Greasy Centre, Charged Rim: Designing a Minibinder for a Flavodoxin Family Protein

How do you hold a surface that is oily in the middle and charged at the edges? This site offers leucines, valines and phenylalanines that favor greasy partners, a ring of arginines and lysines that favors negative or polar ones, and a strand whose backbone can pair with a strand from the binder. One small protein has to satisfy all three.

The target is a flavodoxin family protein from Oscillibacter, and the binder is a 64-residue minibinder. Every structure and every effect on binding described here is a computer prediction, and nothing has been measured in the lab.

Target sequence: MGDYEIRQCQGCFACWFQPPGKCVHRDEMEFLLRAYLSADVMCFGSPVYSWNMTALLKNFVDRLVPLKSPRLVQEGGDFDMADAVRRPKRHVAVANCGFPGENNFSIIKAAFSCCEPCLEIYRNCGRLLKTREPSVRPAVERYLEAVRQAGFELASAGWVSGETRERLETPLMSTEEYVRFLGMG
Starting binder sequence: MTEKEKKEIYQILYIIILAFLLYLAMGGFDIKVVVFLGGDSPKIVEGNDELKEYVKEKLKELEQ

Predicted complex (target, then binder):
């Protein structure tokens, strides 16, 4: 599978009028849009870069504008543009960072909320996933098993159980323990 | 960030993504999963057999 290159959205909104549904950029985004629209489950994955998703993923998300229309709609107290086409029913968001604590995901979580993901996996202390330390490895394996179970539940039942979600959110170790593990304290 | 640190953070992301895909792929479900990773070009993984092969190959690469 080759690399895909796409141009940045220009904010011109020509894709709503000239002709509707097509960006002025004629690039590999046309193929990526077909792939996106074909998905039963659309999974976005990104490390946290400067508190948010990578520029490459943001560029893709920005280029989804042709899937909207110029019709303004209101849901609750917020405004949005109406969808021009049916989007995938399920989105999954995955992000990782190397730092301890949970505050590192606050901004990227808000960014992913635009697709209303049915499953969000945010893992701090990412180096632990590669460790061979016997005192840590069992917790890592329990976490990875919960991740595997989440995929199974989503595919089989269409949703992820509260028990599995709780296991996904369990810290691998305390912040203080992680600082000592790195030798940075 | 060094090139080594960039490689590591993406390896960790792949570990999580591949774990998510593993039981899904092995379970024989008729679903299409598309994965966009923000550090590489988007990847398309669809169908049960293609998904199984993708997961197998990536797990092998991570163990190198």
């Amino acid at each position: 599978m080759g690399d895909y290159e796409i141009r940045q959205c220009q904010g011109c909104f020509a894709c709503w009028f000239q002709p509707p549904g097509k960006c002025v950029h004629r690039d590999e985004m046309e193929f990526l849009l077909r792939a996106y629209l074909s998905a039963d489950v659309m999974c976005f994955g990104s490390p946290v870069y400067s508190w948010n998703m990578t520029a490459l993923l943001k560029n893709f998300v920005d280029r989804l504008v042709p899937l909207k229309s110029p019709r303004l709609v209101q849901e609750g107290g917020d405004f949005d543009m109406a969808d021009a086409v049916r989007r995938p029913k399920r989105h999954v968001a995955v992000a990782n960072c190397g730092f301890p604590g949970e505050n590192n995901f606050s901004i990227i979580k808000a960014a992913f909320s635009c697709c209303e993901p049915c499953l969000e996996i945010y893992r701090n202390c990412g180096r632990l996933l590669k460790t061979r330390e016997p005192s840590v490895r069992p917790a890592v394996e329990r976490y990875l098993e919960a991740v595997r179970q989440a995929g199974f539940e989503l595919a089989s039942a269409g949703w992820v159980s509260g028990e599995t979600r709780e296991r996904l959110e369990t810290p691998l170790m305390s912040t203080e323990e992680y600082v000592r593990f790195l030798g940075m304290g | 960030m060094t090139e080594k640190e960039k490689k590591e953070i993406y390896q960790i992301l792949y570990i999580i993504i591949l774990a998510f895909l593993l039981y899904l792929a092995m379970g024989g479900f008729d679903i299409k999963v598309v994965v966009f990773l923000g550090g590489d070009s988007p990847k398309i993984v669809e169908g049960n057999d293609e998904l199984k092969e993708y997961v197998k190959e990536k797990l092998k690469e991570l163990e190198q």

The starting binder lays its long first helix over the greasy surface. Its first strand, residues 33 to 37, pairs with the target strand around Val41 to Gly45. This design is the first current lead, and each mutant is compared with the lead of its moment.

What happens when F20W and Y23D are made together on the first helix?

Result: The mutant is predicted to destabilize the complex, so the lead stays as it was. Phe20 lies against target residues Val92, Leu119, Ala150, Gly151 and Leu154, and Trp20 keeps them all while adding Val41 and Cys43. Tyr23 touches Glu145, Arg148 and Phe152 and hydrogen-bonds to Glu145, whereas Asp23 keeps only Arg148 and Phe152. A negative aspartate probably suits the area near Glu145 poorly, though the two changes are not separated.

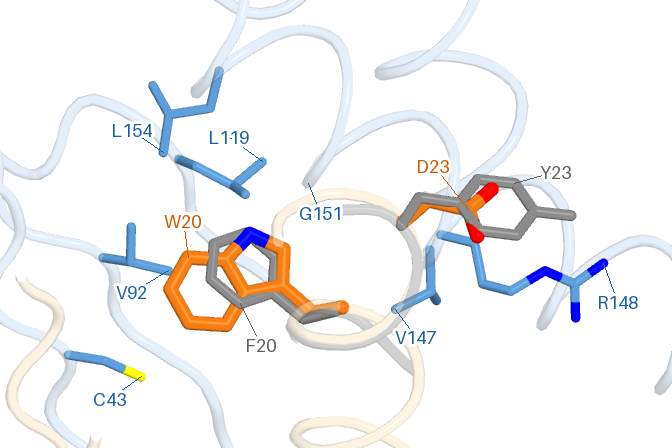
F20W and Y23D near target residues Val92, Leu119, Arg148 and Gly151, with the old side chains gray, the new ones orange and the target's residues blue. Throughout, dashed lines are the polar contacts of just the one model drawn; some don't hold up in repeat predictions, and the text doesn't count them.

Can the greasy contacts be reshaped with I16L in the helix, F29I in the loop after it and F36Y in the first strand?

Result: Together these changes are predicted to destabilize the complex, and none is kept. Leu16 holds Ile16's contacts with Val94, Arg123 and Leu129 and adds Tyr143. Ile29 keeps Ala155 but loses Phe152 and Ser156. Tyr36 retains the backbone pairing with Cys43 and Gly45, yet gives up Leu32, Met42 and Phe44 for Leu57. Tyrosine's polar hydroxyl may be unwelcome among such greasy neighbors, but the trio leaves this open.

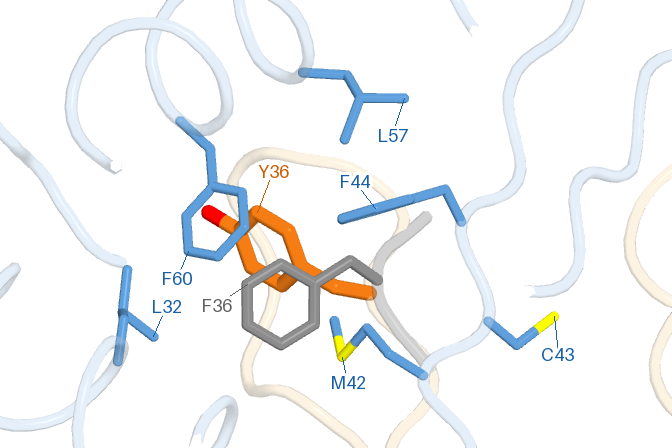
F36Y near target residues Leu32, Met42, Phe44, Leu57 and Phe60.

Does a longer polar side chain help in the loop near the target's Asp3, with S41Q?

Result: No real difference is predicted, and the lead keeps its serine. Ser41 touches Asp3 and hydrogen-bonds to it. Gln41 loses that bond but touches both Asp3 and Tyr4, so the extra reach may make up for the missing bond.

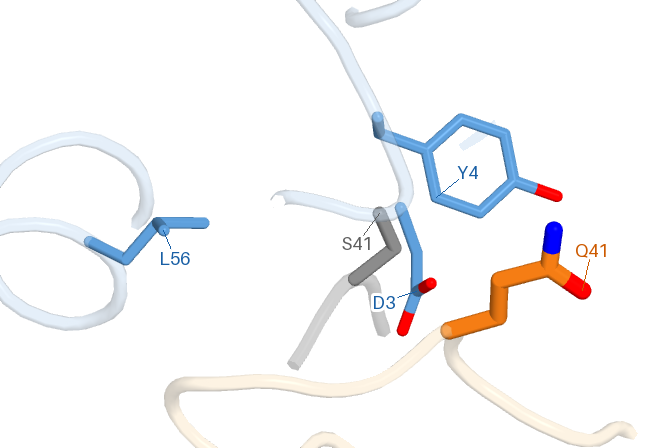
S41Q near target residues Asp3, Tyr4 and Leu56.

What does V45F do in the second strand, at a position with no steady contact with the target?

Result: This single change is predicted to stabilize the complex, and Phe45 is carried forward. It touches the target no more than Val45 did. Elsewhere, Ile16 gains Val147 and Leu24 gains Leu154, while Tyr23 loses its hydrogen bond to Glu145. These small shifts do not explain the gain; the larger aromatic ring may instead improve packing within the binder.

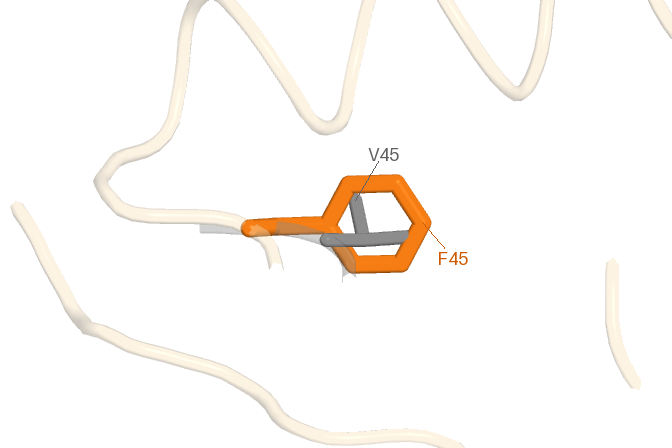
V45F, with no target residue close enough to be drawn.

Does S41Q behave differently now that Phe45 is in place?

Result: The mutant is again predicted to be about as stable as the current lead, and Ser41 stays. In this lead, the side chain of Ser41 hydrogen-bonds to Asp3 and to the backbone of Tyr4. Gln41 keeps the Tyr4 bond and still touches Asp3, but loses the Asp3 bond. Both side chains are polar and uncharged, which may be why they are interchangeable here.

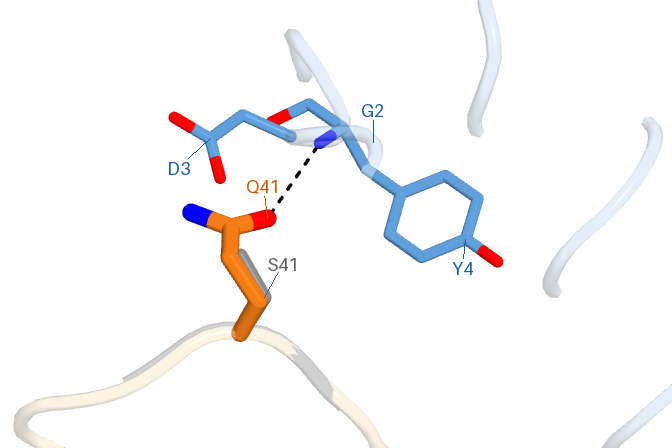
S41Q near target residues Gly2, Asp3 and Tyr4.

Is a greasy residue needed in the loop before the first strand, or will I31T do?

Result: The swap is predicted neither to stabilize nor to destabilize the complex noticeably, so Ile31 remains. Ile31 touches only Asp40 of the target, and so does Thr31. With a polar residue as its one neighbor, isoleucine's greasiness probably earns little.

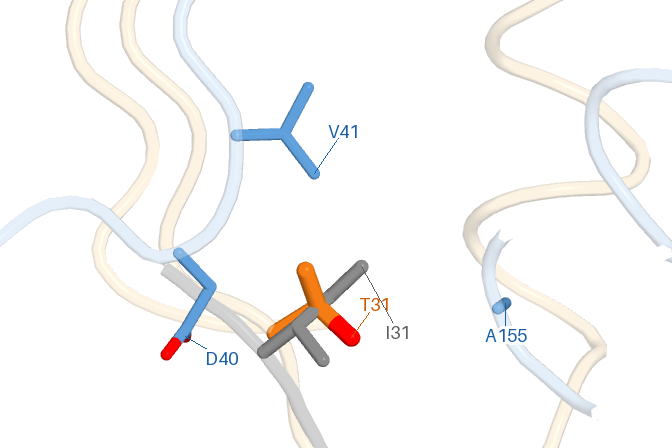
I31T near target residues Asp40, Val41 and Ala155.

What if polar groups are added at two separate places, I9Q in the helix and G39D in the loop after the first strand?

Result: The pair is predicted to stabilize the complex, and both changes join the lead. Gln9 keeps Ile9's contact with Pro47 and its backbone hydrogen bond to Asn96, and adds a side-chain bond to Asn96. Gly39 had only grazed Leu56. The side chain of Asp39 bonds to Thr54 and to the backbone of Leu56 and Leu57, while its own backbone pairs with Met1 and Gly2. These new polar bonds are the likely reason, though the share owed to each change is unknown.

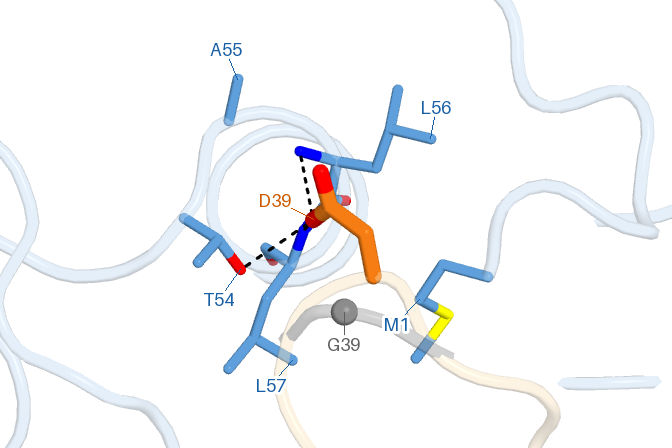
G39D near target residues Met1, Thr54, Ala55, Leu56 and Leu57.

How does the new lead take I15Q in the helix, I31V in the loop before the first strand and S41H in the loop after it?

Result: The mutant is predicted to destabilize the complex, and all three changes are dropped. Ile15 touches Leu129 and Leu144. Gln15 loses Leu144, though its side chain bonds to the backbone of Leu129. Val31 still meets Asp40, while His41 trades the hydrogen bond to Asp3 for contact with Tyr4. Polar glutamine between two leucines is a plausible culprit, but nothing here isolates it.

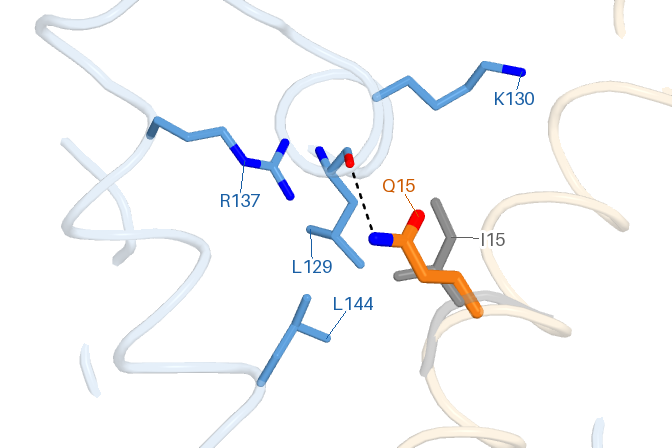
I15Q near target residues Leu129, Lys130, Arg137 and Leu144.

Does the positive charge on the second strand matter, or can K43Q remove it?

Result: Removing it is predicted to leave stability essentially unchanged, and the lysine stays. Lys43 formed a salt bridge with Asp3 in the starting design, but in the current lead it has no steady contact with the target. Neither does Gln43, so there was probably little to lose.

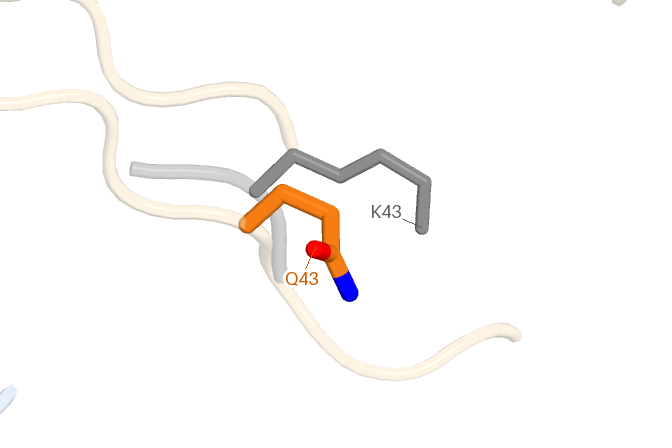
K43Q, with no target residue close enough to be drawn.

What about a negative charge that does meet the target's positive rim, removed by E8Q near the start of the helix?

Result: Stability is predicted to hold about level, and Glu8 is retained. Glu8 forms salt bridges with Arg127 and Lys130, while Gln8 only grazes them. The contacts alone would suggest a loss, so these bridges may add little overall.

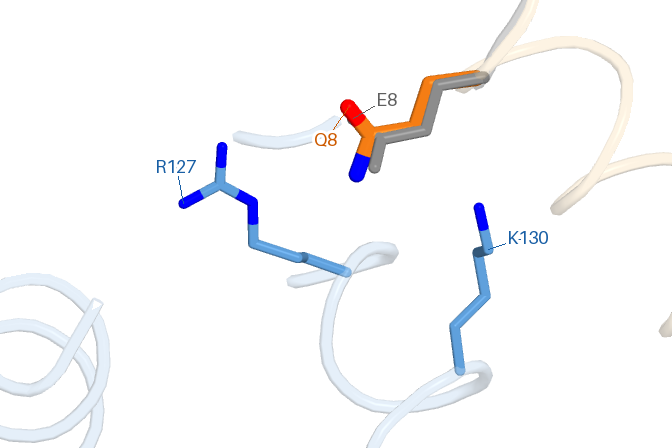
E8Q near target residues Arg127 and Lys130.

And if a negative charge is added beside the same rim, with Q11E one helical turn along?

Result: The mutant is predicted to match the current lead, which keeps Gln11. The hydrogen bond from Gln11 to Lys130 becomes a salt bridge from Glu11. Opposite charges suit each other, but the uncharged side chain already met this lysine's needs about as well.

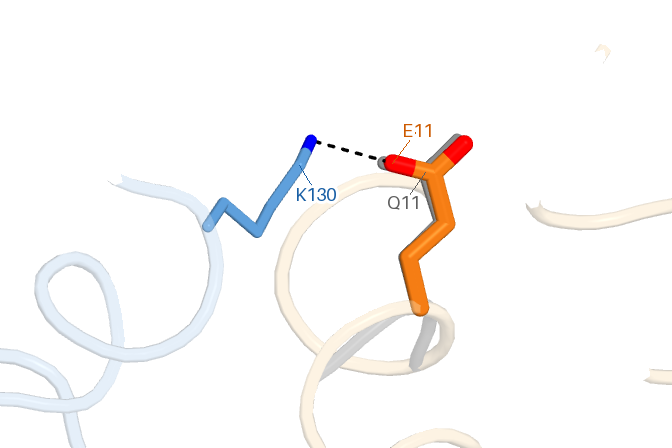
Q11E near target residue Lys130.

Can the interface absorb Q9M in the helix, F36A in the first strand and S41P in the loop, all at once?

Result: Surprisingly, no clear effect on stability is predicted, and the lead is unchanged. Met9 loses the side-chain bond to Asn96 but keeps Pro47 and the backbone bond. Ala36 gives up Met1, Leu32, Met42 and Phe44, holding on to Phe60 and the backbone pairing. Pro41 loses its hydrogen bond to Asp3 but touches Asp3 and Tyr4. The contacts do not explain why so much can go at so little cost; losses and gains may offset one another.

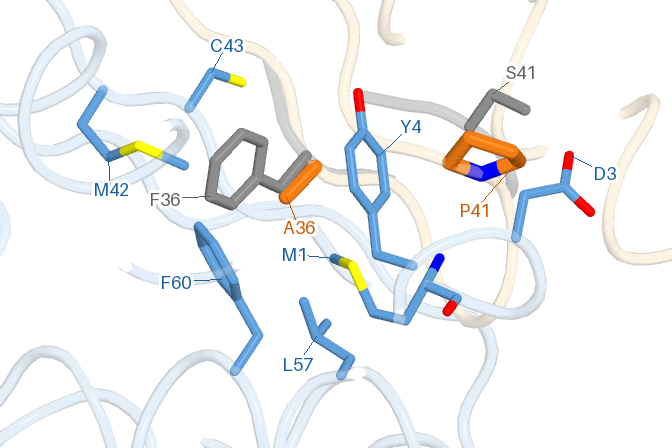
F36A and S41P near target residues Asp3, Tyr4, Met42, Leu57 and Phe60.

What happens at the end of the helix with Y23G, M26E and G27A?

Result: The trio is predicted to stabilize the complex, and all three changes are carried forward. Tyr23 touched Arg148 and Phe152; Gly23 instead pairs backbone to backbone with Phe152. Met26 had only grazed Phe152, whereas Glu26 forms a salt bridge with Arg148. Ala27 now rests on Phe152. Matching a negative side chain to Arg148 is a sensible part of the explanation, but the three are not tested apart.

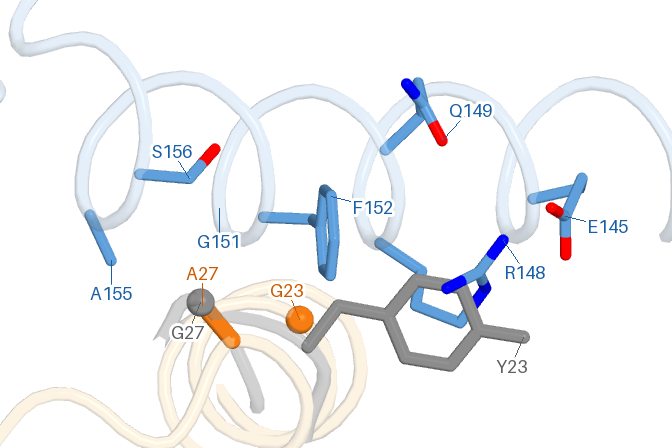
Y23G and G27A near target residues Arg148, Gly151, Phe152 and Ala155.

Must the residue facing Arg148 be negative, or will E26H serve?

Result: Histidine is predicted to do about as well, and Glu26 stays. The salt bridge to Arg148 gives way to a hydrogen bond, and His26 also touches Phe152. That aromatic contact may compensate for the lost charge pairing.

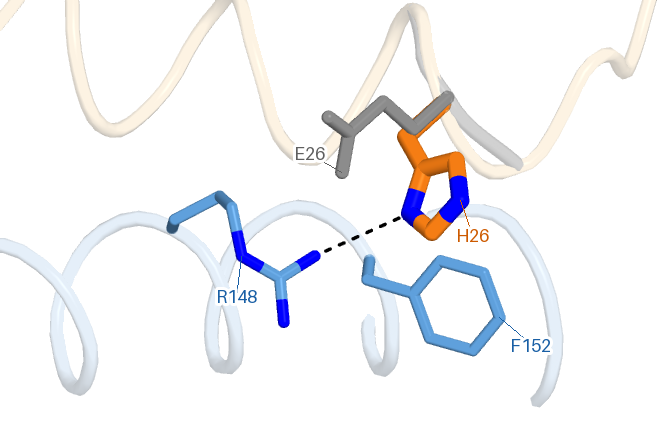
E26H near target residues Arg148 and Phe152.

Would a differently shaped greasy side chain reach further from the loop before the first strand, with I31L?

Result: It reaches further, but the complex is predicted to be no more and no less stable, so Ile31 remains. Leu31 keeps Asp40 and adds Arg90 and Ala155. The new contacts are probably too marginal to matter.

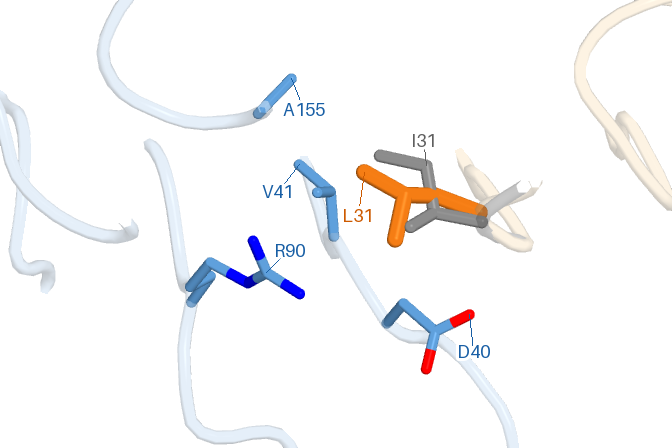
I31L near target residues Asp40, Val41, Arg90 and Ala155.

Can the helix's greasy face be rebalanced by trimming two residues and enlarging a third, with I15V, I16V and F20W?

Result: The predicted stability barely moves, and the current lead stands. Val15 loses Leu129 but keeps Leu144. Val16 loses Arg123 and Leu129 but keeps Val94 and Val147. Trp20 gains Cys43 and drops Leu119 and Leu154. All three positions stay greasy, which may be why the lost contacts cost so little.

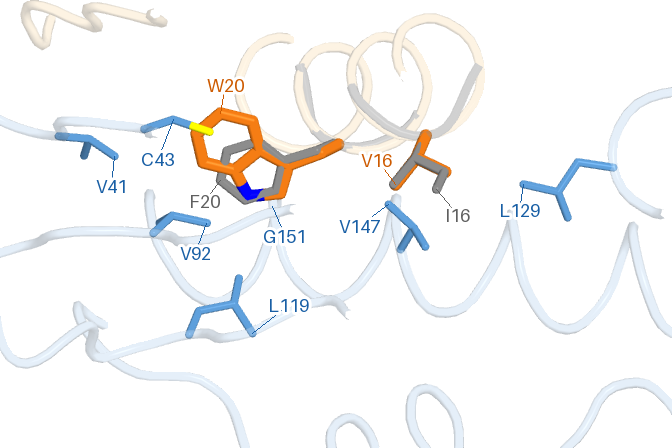
I16V and F20W near target residues Val41, Val92, Leu119, Leu129 and Val147.

The overall best is therefore the design that gained Y23G, M26E and G27A, on top of V45F, I9Q and G39D. It is predicted to be far more stable in complex with the target than the starting design, in a confidently predicted pose.

Best binder sequence: MTEKEKKEQYQILYIIILAFLLGLAEAGFDIKVVVFLGDDSPKIFEGNDELKEYVKEKLKELEQ

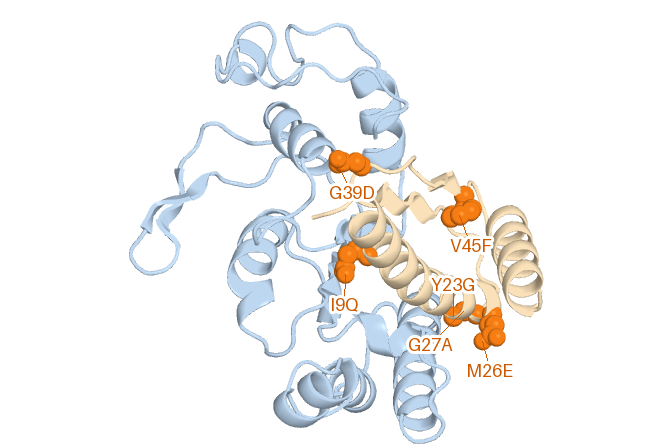
The whole complex, with the target pale blue, the binder pale orange and the side chains that differ from the start shown as orange spheres.

What does this target want from a binder? The predictions favor a greasy helix face, with Ile12, Ile15, Ile16 and Phe20 meeting Val92, Val94, Leu119, Leu129 and Leu144. Valine at 15 and 16 with tryptophan at 20 is tolerated as a set. Glutamine at 15 is best avoided, with the caution that it was only seen in a losing group. The first strand should keep its backbone pairing with Val41, Cys43 and Gly45; the side chain at 36 is less settled, since alanine and tyrosine fared differently in different company.

Around the edge, polar groups look useful where they find a partner: Gln9 with Asn96, Asp39 with Thr54 and the backbone of Leu56 and Leu57, and Glu26 or His26 with Arg148. The gains at 9, 39 and 26 came in groups, so their separate worth is uncertain. At 23, glycine sits in a winning trio and aspartate in a losing pair, a hint against negative charge near Glu145. Positions 8, 11, 31, 41 and 43 accept several side chains, so they are poor places to look for large gains. Finally, Phe45 shows that a position can matter without touching the target at all.